The target was bacterial integration host factor subunit alpha.

Target sequence: MTLTKDTLIEMIRDKVGFPVKEAKDILETVLEEIKQKLEEGREVKISGFGKWTVKEKRSRPGRNPHTGQRIEITARRVVTFHPSDKLRESVNRQERVTDTGTSGDDEFE

Starting minibinder sequence: SSKADKSLKKFERLAKFLAKKPGKKKLARKMAKAIKKAKKRVKKLKKKGKDRAVSDTTLALKADILNLILSDDQ

Computed backbone of the complex, before any changes:
Amino acid sequence: MTLTKDTLIEMIRDKVGFPVKEAKDILETVLEEIKQKLEEGREVKISGFGKWTVKEKRSRPGRNPHTGQRIEITARRVVTFHPSDKLRESVNRQERVTDTGTSGDDEFE
Amino acid sequence: SSKADKSLKKFERLAKFLAKKPGKKKLARKMAKAIKKAKKRVKKLKKKGKDRAVSDTTLALKADILNLILSDDQ
């Protein structure tokens, strides 16, 4: 079962009784603003959920493996999501029986 | 009015809607409080022309509201 945007919209509707249009607007507004800030190369942090970081990967020389011709591996951006401690704890408190505690597994300080 | 102002007014309306629903007054109160605080901050930042800080403030609010909604167990 894959959580989708439509599934999240339905969850918002069910939890608060909003019309579909309003639930959709709430979710899409947040997602669009996150996208726009990441496009600007900015970190986005949502308290209690996690943060997205943007890392620049530099342009570097490379070679065409077929011809041996020198080429450029172009710069790009990589987005990484880092769950908050609260989110990590929530995931491990599901109905599933968790494994016994692992020494040194410190999810937060 | 800016796009940030439209979102704030929309969330205010939704908080008032929730305040009238049985079992949702606590959620509505939390939303209204967060919205009120964000509106005051946005107003001050707009007077100073700090558009980037306005955008950061409204995103934080929208994320907090979404988190409040999804975390509500009622």

Binding was never measured, and every structure and effect described here was computed by a model.

## Design 1: K10R, L14Y, K21R, L27E

With the binder swaps K10R, L14Y, K21R and L27E, this design underperformed the starting sequence, which served as the reference, in silico. On the binder's first helix, K10 had formed salt bridges with target E22 and D25, while L14 lay against target F18, E22 and I26. Binder K21 and L27 only grazed the target. The variant could not be placed reliably, so the responsible swap remained unknown.

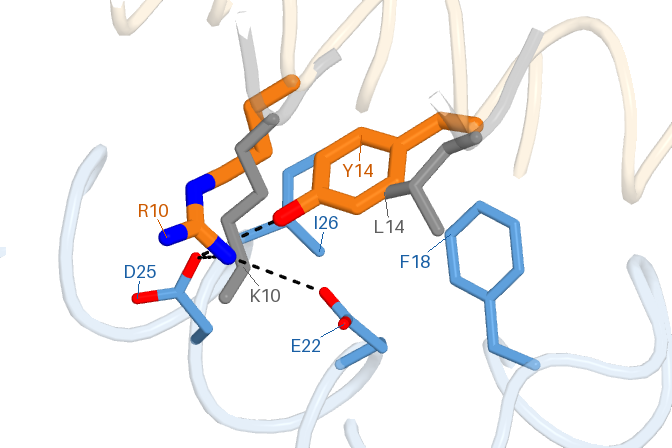
L14Y and K10R near target F18, E22, D25 and I26, with old side chains gray, new ones orange and target residues blue. Only one of the repeated predictions is pictured each time, with dashes for its possible hydrogen bonds; the discussion ignores those that don't recur across predictions.

## Design 2: L18I, L27Q, L66R, N67R

Combining L18I, L27Q, L66R and N67R gave a design that greatly underperformed in silico. Its binding position was uncertain. In the reference, binder L18 touched target V16 and F18, and L66, on the third helix, rested on target I12, I26 and V30. Arginine at 66 would bring a charge into these nonpolar surroundings, a plausible cost, although no swap was tested alone.

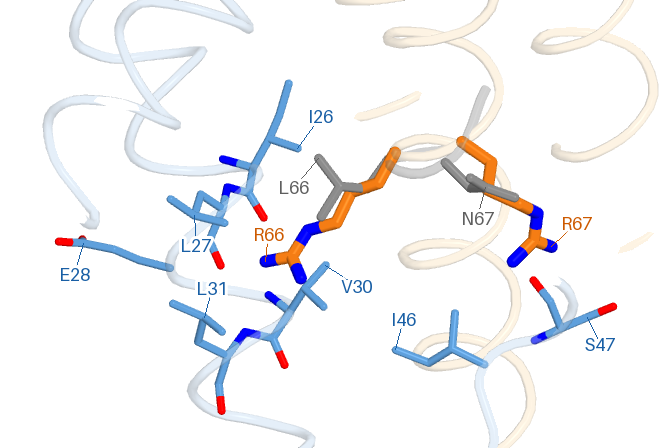
L66R and N67R, overlaid on the reference pose, near target I26, L27, V30 and I46.

## Design 3: R13Y, K21H, R52D, I69H

The design bearing R13Y, K21H, R52D and I69H underperformed by a wide margin in silico. Binder I69 had packed against target I12 and V16, which the more polar histidine may suit poorly. R52D removed a positive charge beside target R42, a sensible change electrostatically, but without a dependable model of the complex its contribution could not be judged.

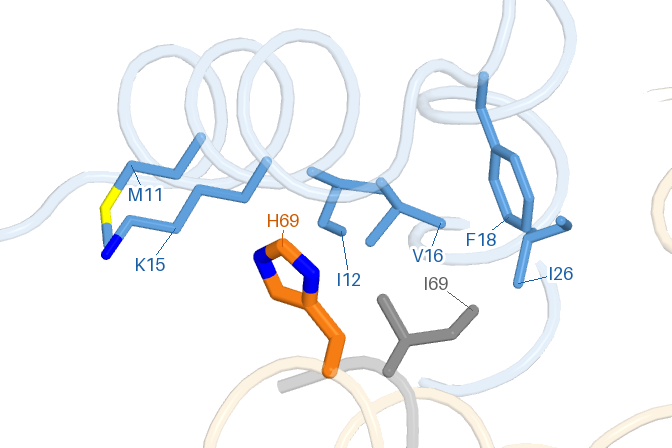
I69H near target I12, K15, V16 and I26.

## Design 4: R13M, D56K, L66M, L70Q

R13M, D56K, L66M and L70Q together left the binder heavily underperforming in silico. No convincing arrangement emerged. Binder D56 had paired with target K37 and R42, and lysine would replace that attraction with repulsion. The swaps at 66 and 70 also altered leucines facing the target's nonpolar surface, so the loss may have had several sources.

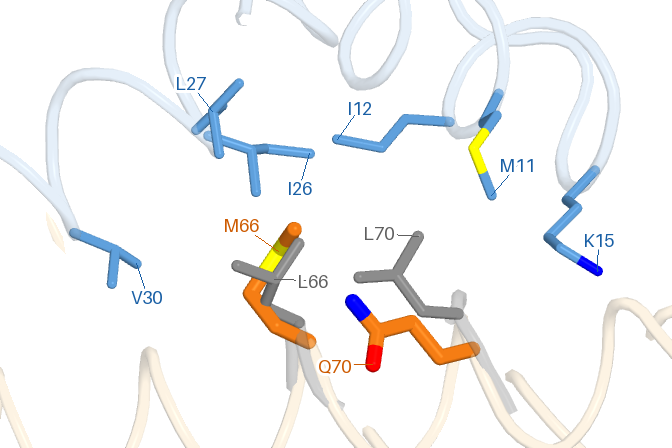
L66M and L70Q, overlaid on the reference pose, near target M11, I12, I26 and V30.

## Design 5: K62R, D64L

A design with K62R and D64L performed on a par with the reference in silico. Binder R62 preserved the lysine's salt bridge to target E33 and its contact with T29, and also reached V30. Position 64 made no lasting contact as either residue. Either basic side chain thus seemed to serve at 62, and the reference was retained.

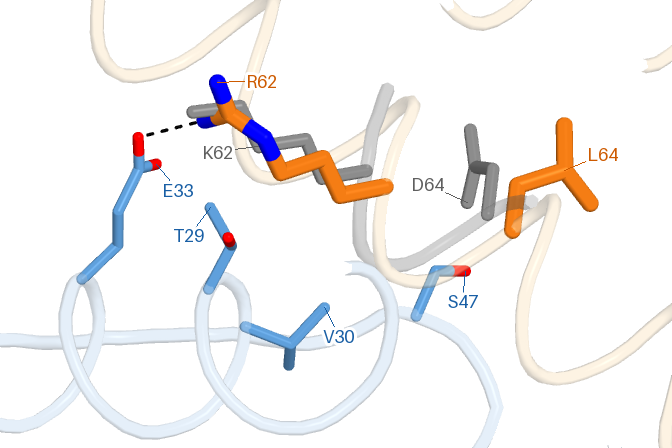
K62R and D64L with target T29, V30, E33 and S47.

## Design 6: L14Y, D56A

Pairing L14Y with D56A produced a binder that underperformed in silico. Alanine could not maintain the salt bridges from binder position 56 to target K37 and R42, while tyrosine demanded more room beside target F18 and I26. The predicted placement was too doubtful to separate these effects.

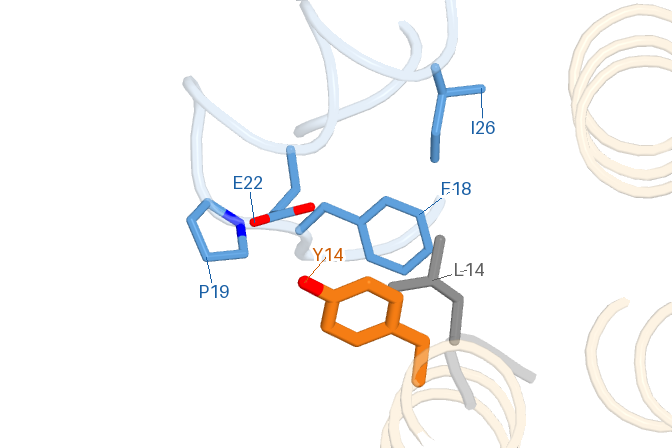
L14Y near target F18, P19, E22 and I26.

## Design 7: K21F, R52A, D56E, L70Q

After K21F, R52A, D56E and L70Q, the design underperformed severely in silico. Glutamate kept the negative charge at binder position 56, but its extra length may have fitted target K37 and R42 less well. Glutamine put a polar group where binder L70 had brushed target M11, I12 and K15. With no trustworthy complex, both explanations remained tentative.

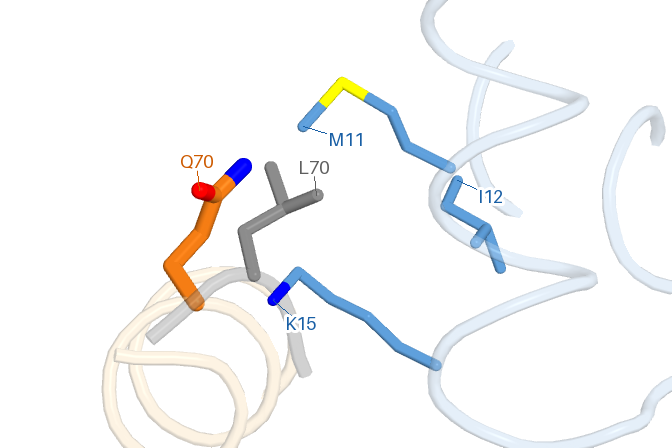
L70Q, overlaid on the reference pose, near target M11, I12 and K15.

## Design 8: S7V, L18R, N67S, L70D

The swaps S7V, L18R, N67S and L70D yielded a design that greatly underperformed in silico. Binder S7 and N67 had lacked stable contacts, whereas L18 lay on target V16 and F18, and L70 near M11 and I12. Placing charges against these hydrophobic residues probably hurt, though the model found no reliable position for the variant.

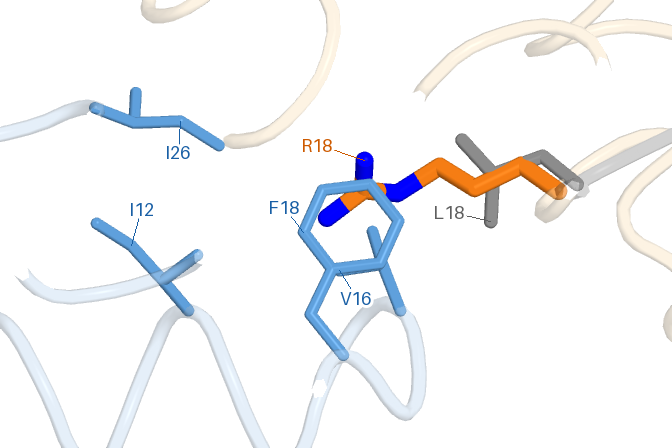
L18R, overlaid on the reference pose, near target I12, V16, F18 and I26.

## Design 9: L14Y, K24L

With L14Y and K24L, the design outperformed the reference in silico. Binder Y14 kept the leucine's packing against target F18, E22 and I26 and added a hydrogen bond to D25, as suits a ring tipped with a hydroxyl. In the binder loop, L24 gave up the lysine's hydrogen bond to the backbone of target K15 and settled against V16. Binder D72 exchanged its backbone hydrogen bond to K15 for a salt bridge.

Tyrosine had also appeared in designs 1 and 6, so its value apparently depended on the accompanying swaps. Both changes were carried forward in the new reference.

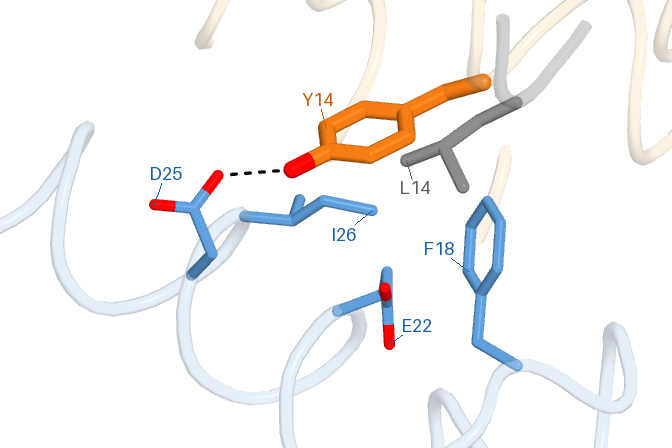
L14Y with target F18, E22, D25 and I26.

## Design 10: L59I, K62L

Introducing L59I and K62L made the binder underperform the updated reference by a large margin in silico. Its placement became unreliable. Binder L59 had fitted against target E33, I34 and K37, and isoleucine, which branches closer to the backbone, may not have matched that shape. Leucine at 62 could not form the salt bridge to target E33 that both lysine and arginine had supplied.

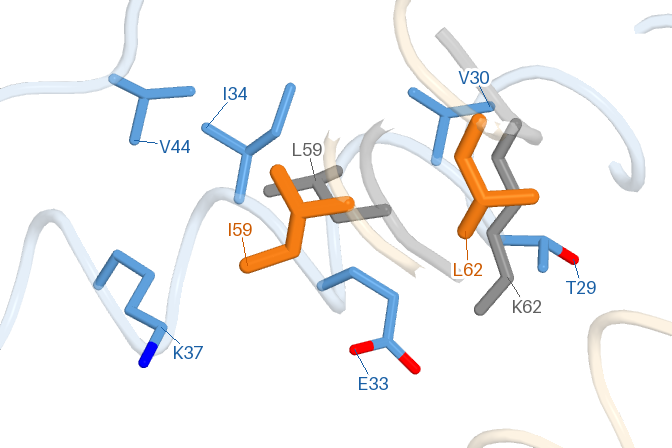
L59I and K62L near target T29, E33, I34 and K37.

## Design 11: K3R, R52K, I69D, D72Y

The combination of K3R, R52K, I69D and D72Y underperformed markedly in silico. The first two swaps conserved charge. I69D, however, set an acid where the binder had packed on target I12, V16 and I26, and D72Y removed the partner of target K15. No credible pose was obtained, but together with design 3 the result suggested that position 69 prefers a nonpolar residue.

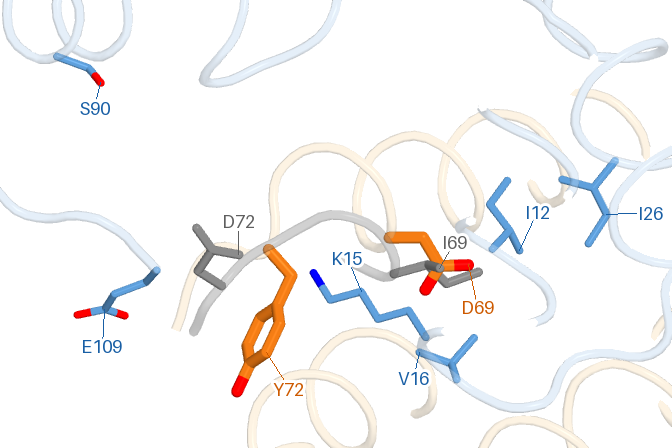
I69D and D72Y near target I12, K15, V16 and I26.

## Design 12: F17T, L24I

Carrying F17T and L24I, this design underperformed in silico. Binder F17 had covered target G17 and F18, whereas the smaller threonine made no sustained contact. I24 still touched target V16, making the missing ring the likelier cause. Salt bridges from binder D56 to target K37 and from binder D72 to target K15 also disappeared.

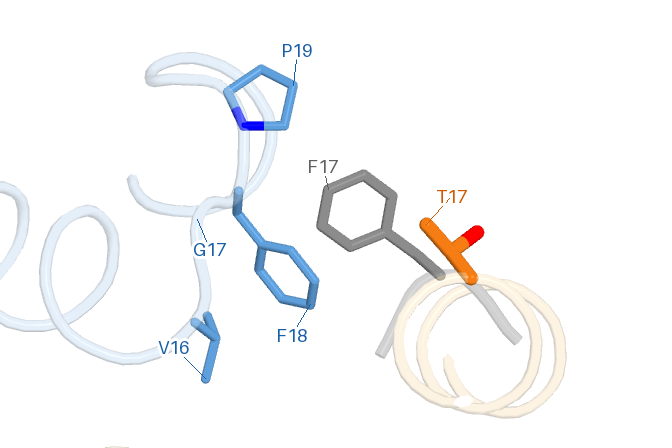
F17T near target V16, G17, F18 and P19.

## Design 13: A63I, L70V

A63I and L70V gave a binder that strongly underperformed in silico. In the reference, binder A63 sat against target I46, and L70 against target M11 and I12. Isoleucine may have crowded the former site, and valine may have fallen short of the latter. The variant's position was too uncertain to confirm either, but keeping the side chains hydrophobic was evidently not enough.

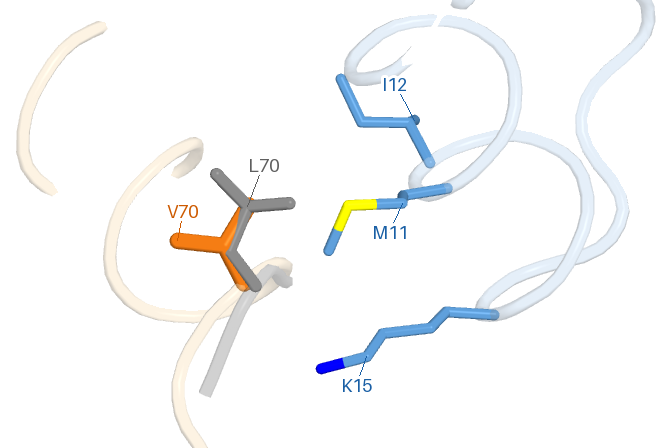
L70V near target M11, I12 and K15.

## Design 14: S7A, R52D, A60N, N67L

The design containing S7A, R52D, A60N and N67L greatly outperformed the reference in silico. Binder D52 turned a like-charge encounter with target R42 into a salt bridge. N60, replacing an alanine with no steady contact, hydrogen-bonded to the backbone of target K45 and S47 and packed on I46; an amide is well suited to exposed backbone along a strand. Binder L67 reached target F49, where asparagine had only skimmed S47 and G48. A7, like the serine, made no regular contact.

Elsewhere, binder L59 gained contact with target V30 and I46, and binder L66 with target L27, while binder K10 lost its packing on target D25 and hydrogen bond to T29. No single swap could be credited, and R52D had not rescued design 3. All four passed into the new reference.

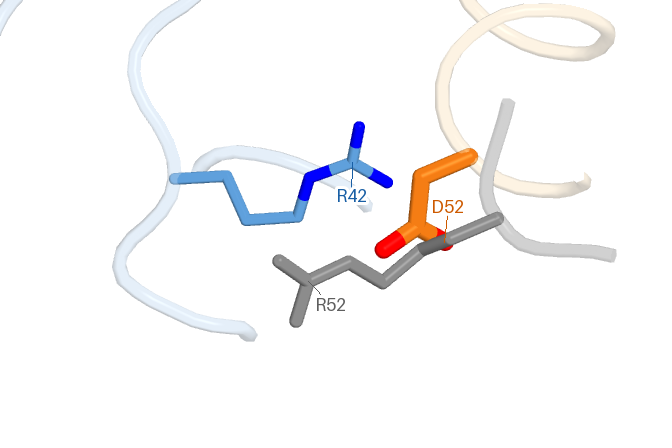
R52D beside target R42.

## Design 15: D72E, D73P

Adding D72E and D73P produced a design that outperformed the reference in silico. Neither aspartate in the binder's tail had held a steady contact in that reference. E72 now formed a backbone hydrogen bond to target K15, while binder S71 lost one, and P73 lightly touched K15. Proline may have restrained the tail, but the contacts did not clearly explain the gain. This design became the reference.

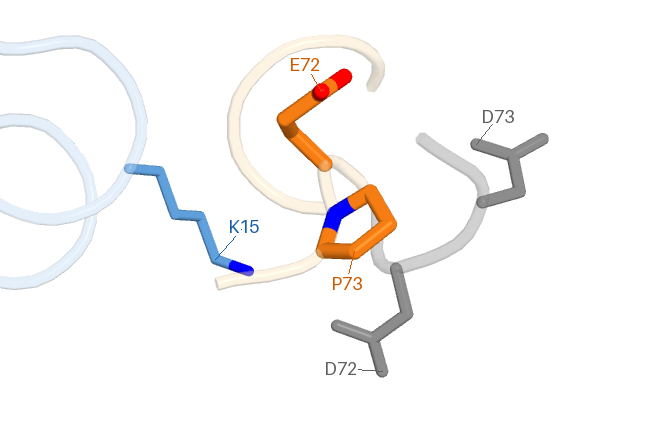
D72E and D73P near target K15, with the previous binder overlaid on the new pose.

## Design 16: K9A, L68M

With K9A and L68M, performance in silico was essentially unchanged. Neither binder position engaged the target consistently before or after, which probably explained the tolerance. The swaps were not kept.

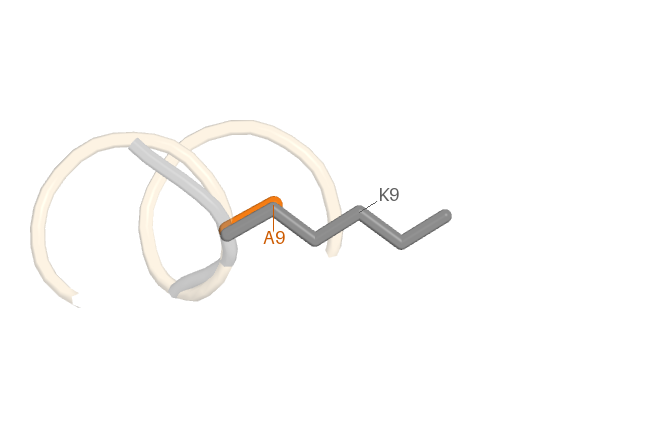
K9A, with no target residue close enough to be drawn.

## What the predictions favored

Design 15 was the best overall and far outperformed the start in silico, with a confidently modelled interface. It carried S7A, L14Y, K24L, R52D, A60N, N67L, D72E and D73P.

Final sequence: SSKADKALKKFERYAKFLAKKPGLKKLARKMAKAIKKAKKRVKKLKKKGKDDAVSDTTLNLKADILLLILSEPQ

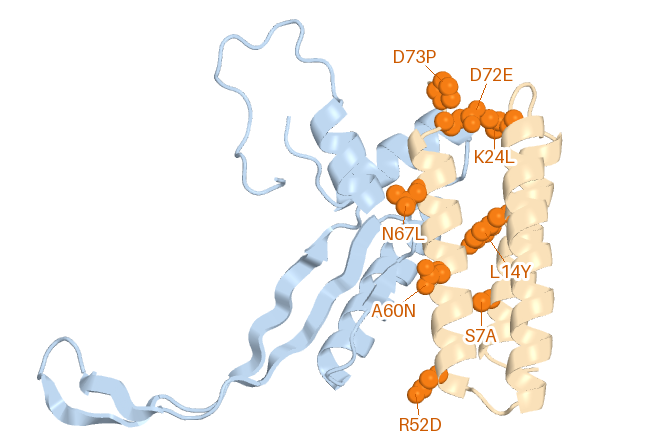
The final complex, with the target pale blue, the binder pale orange and side chains differing from the start as orange spheres.

The predictions favored close-fitting nonpolar cover of the target's helices and adjoining strand, supplied by binder L59, a small A63, L66, I69 and L70. Around target V16 and F18, they favored aromatic residues at binder 14 and 17 and leucines at 18 and 24. Leucine at 67 was retained, though its contact with target F49 did not persist in the final model.

Around this core, the favored binder offered complementary polar groups: aspartates at 52 and 56 for target R42 and K37, a basic residue at 62 for E33, K10 and the Y14 hydroxyl for D25, and N60 for the strand backbone. Because swaps were always combined, the warnings remained inferences. The predictions argued against charged or polar residues at binder 18, 66, 69 and 70, reshaping the side chains at 59 and 63, replacing D56, and losing the positive charge at 62 or the ring at 17.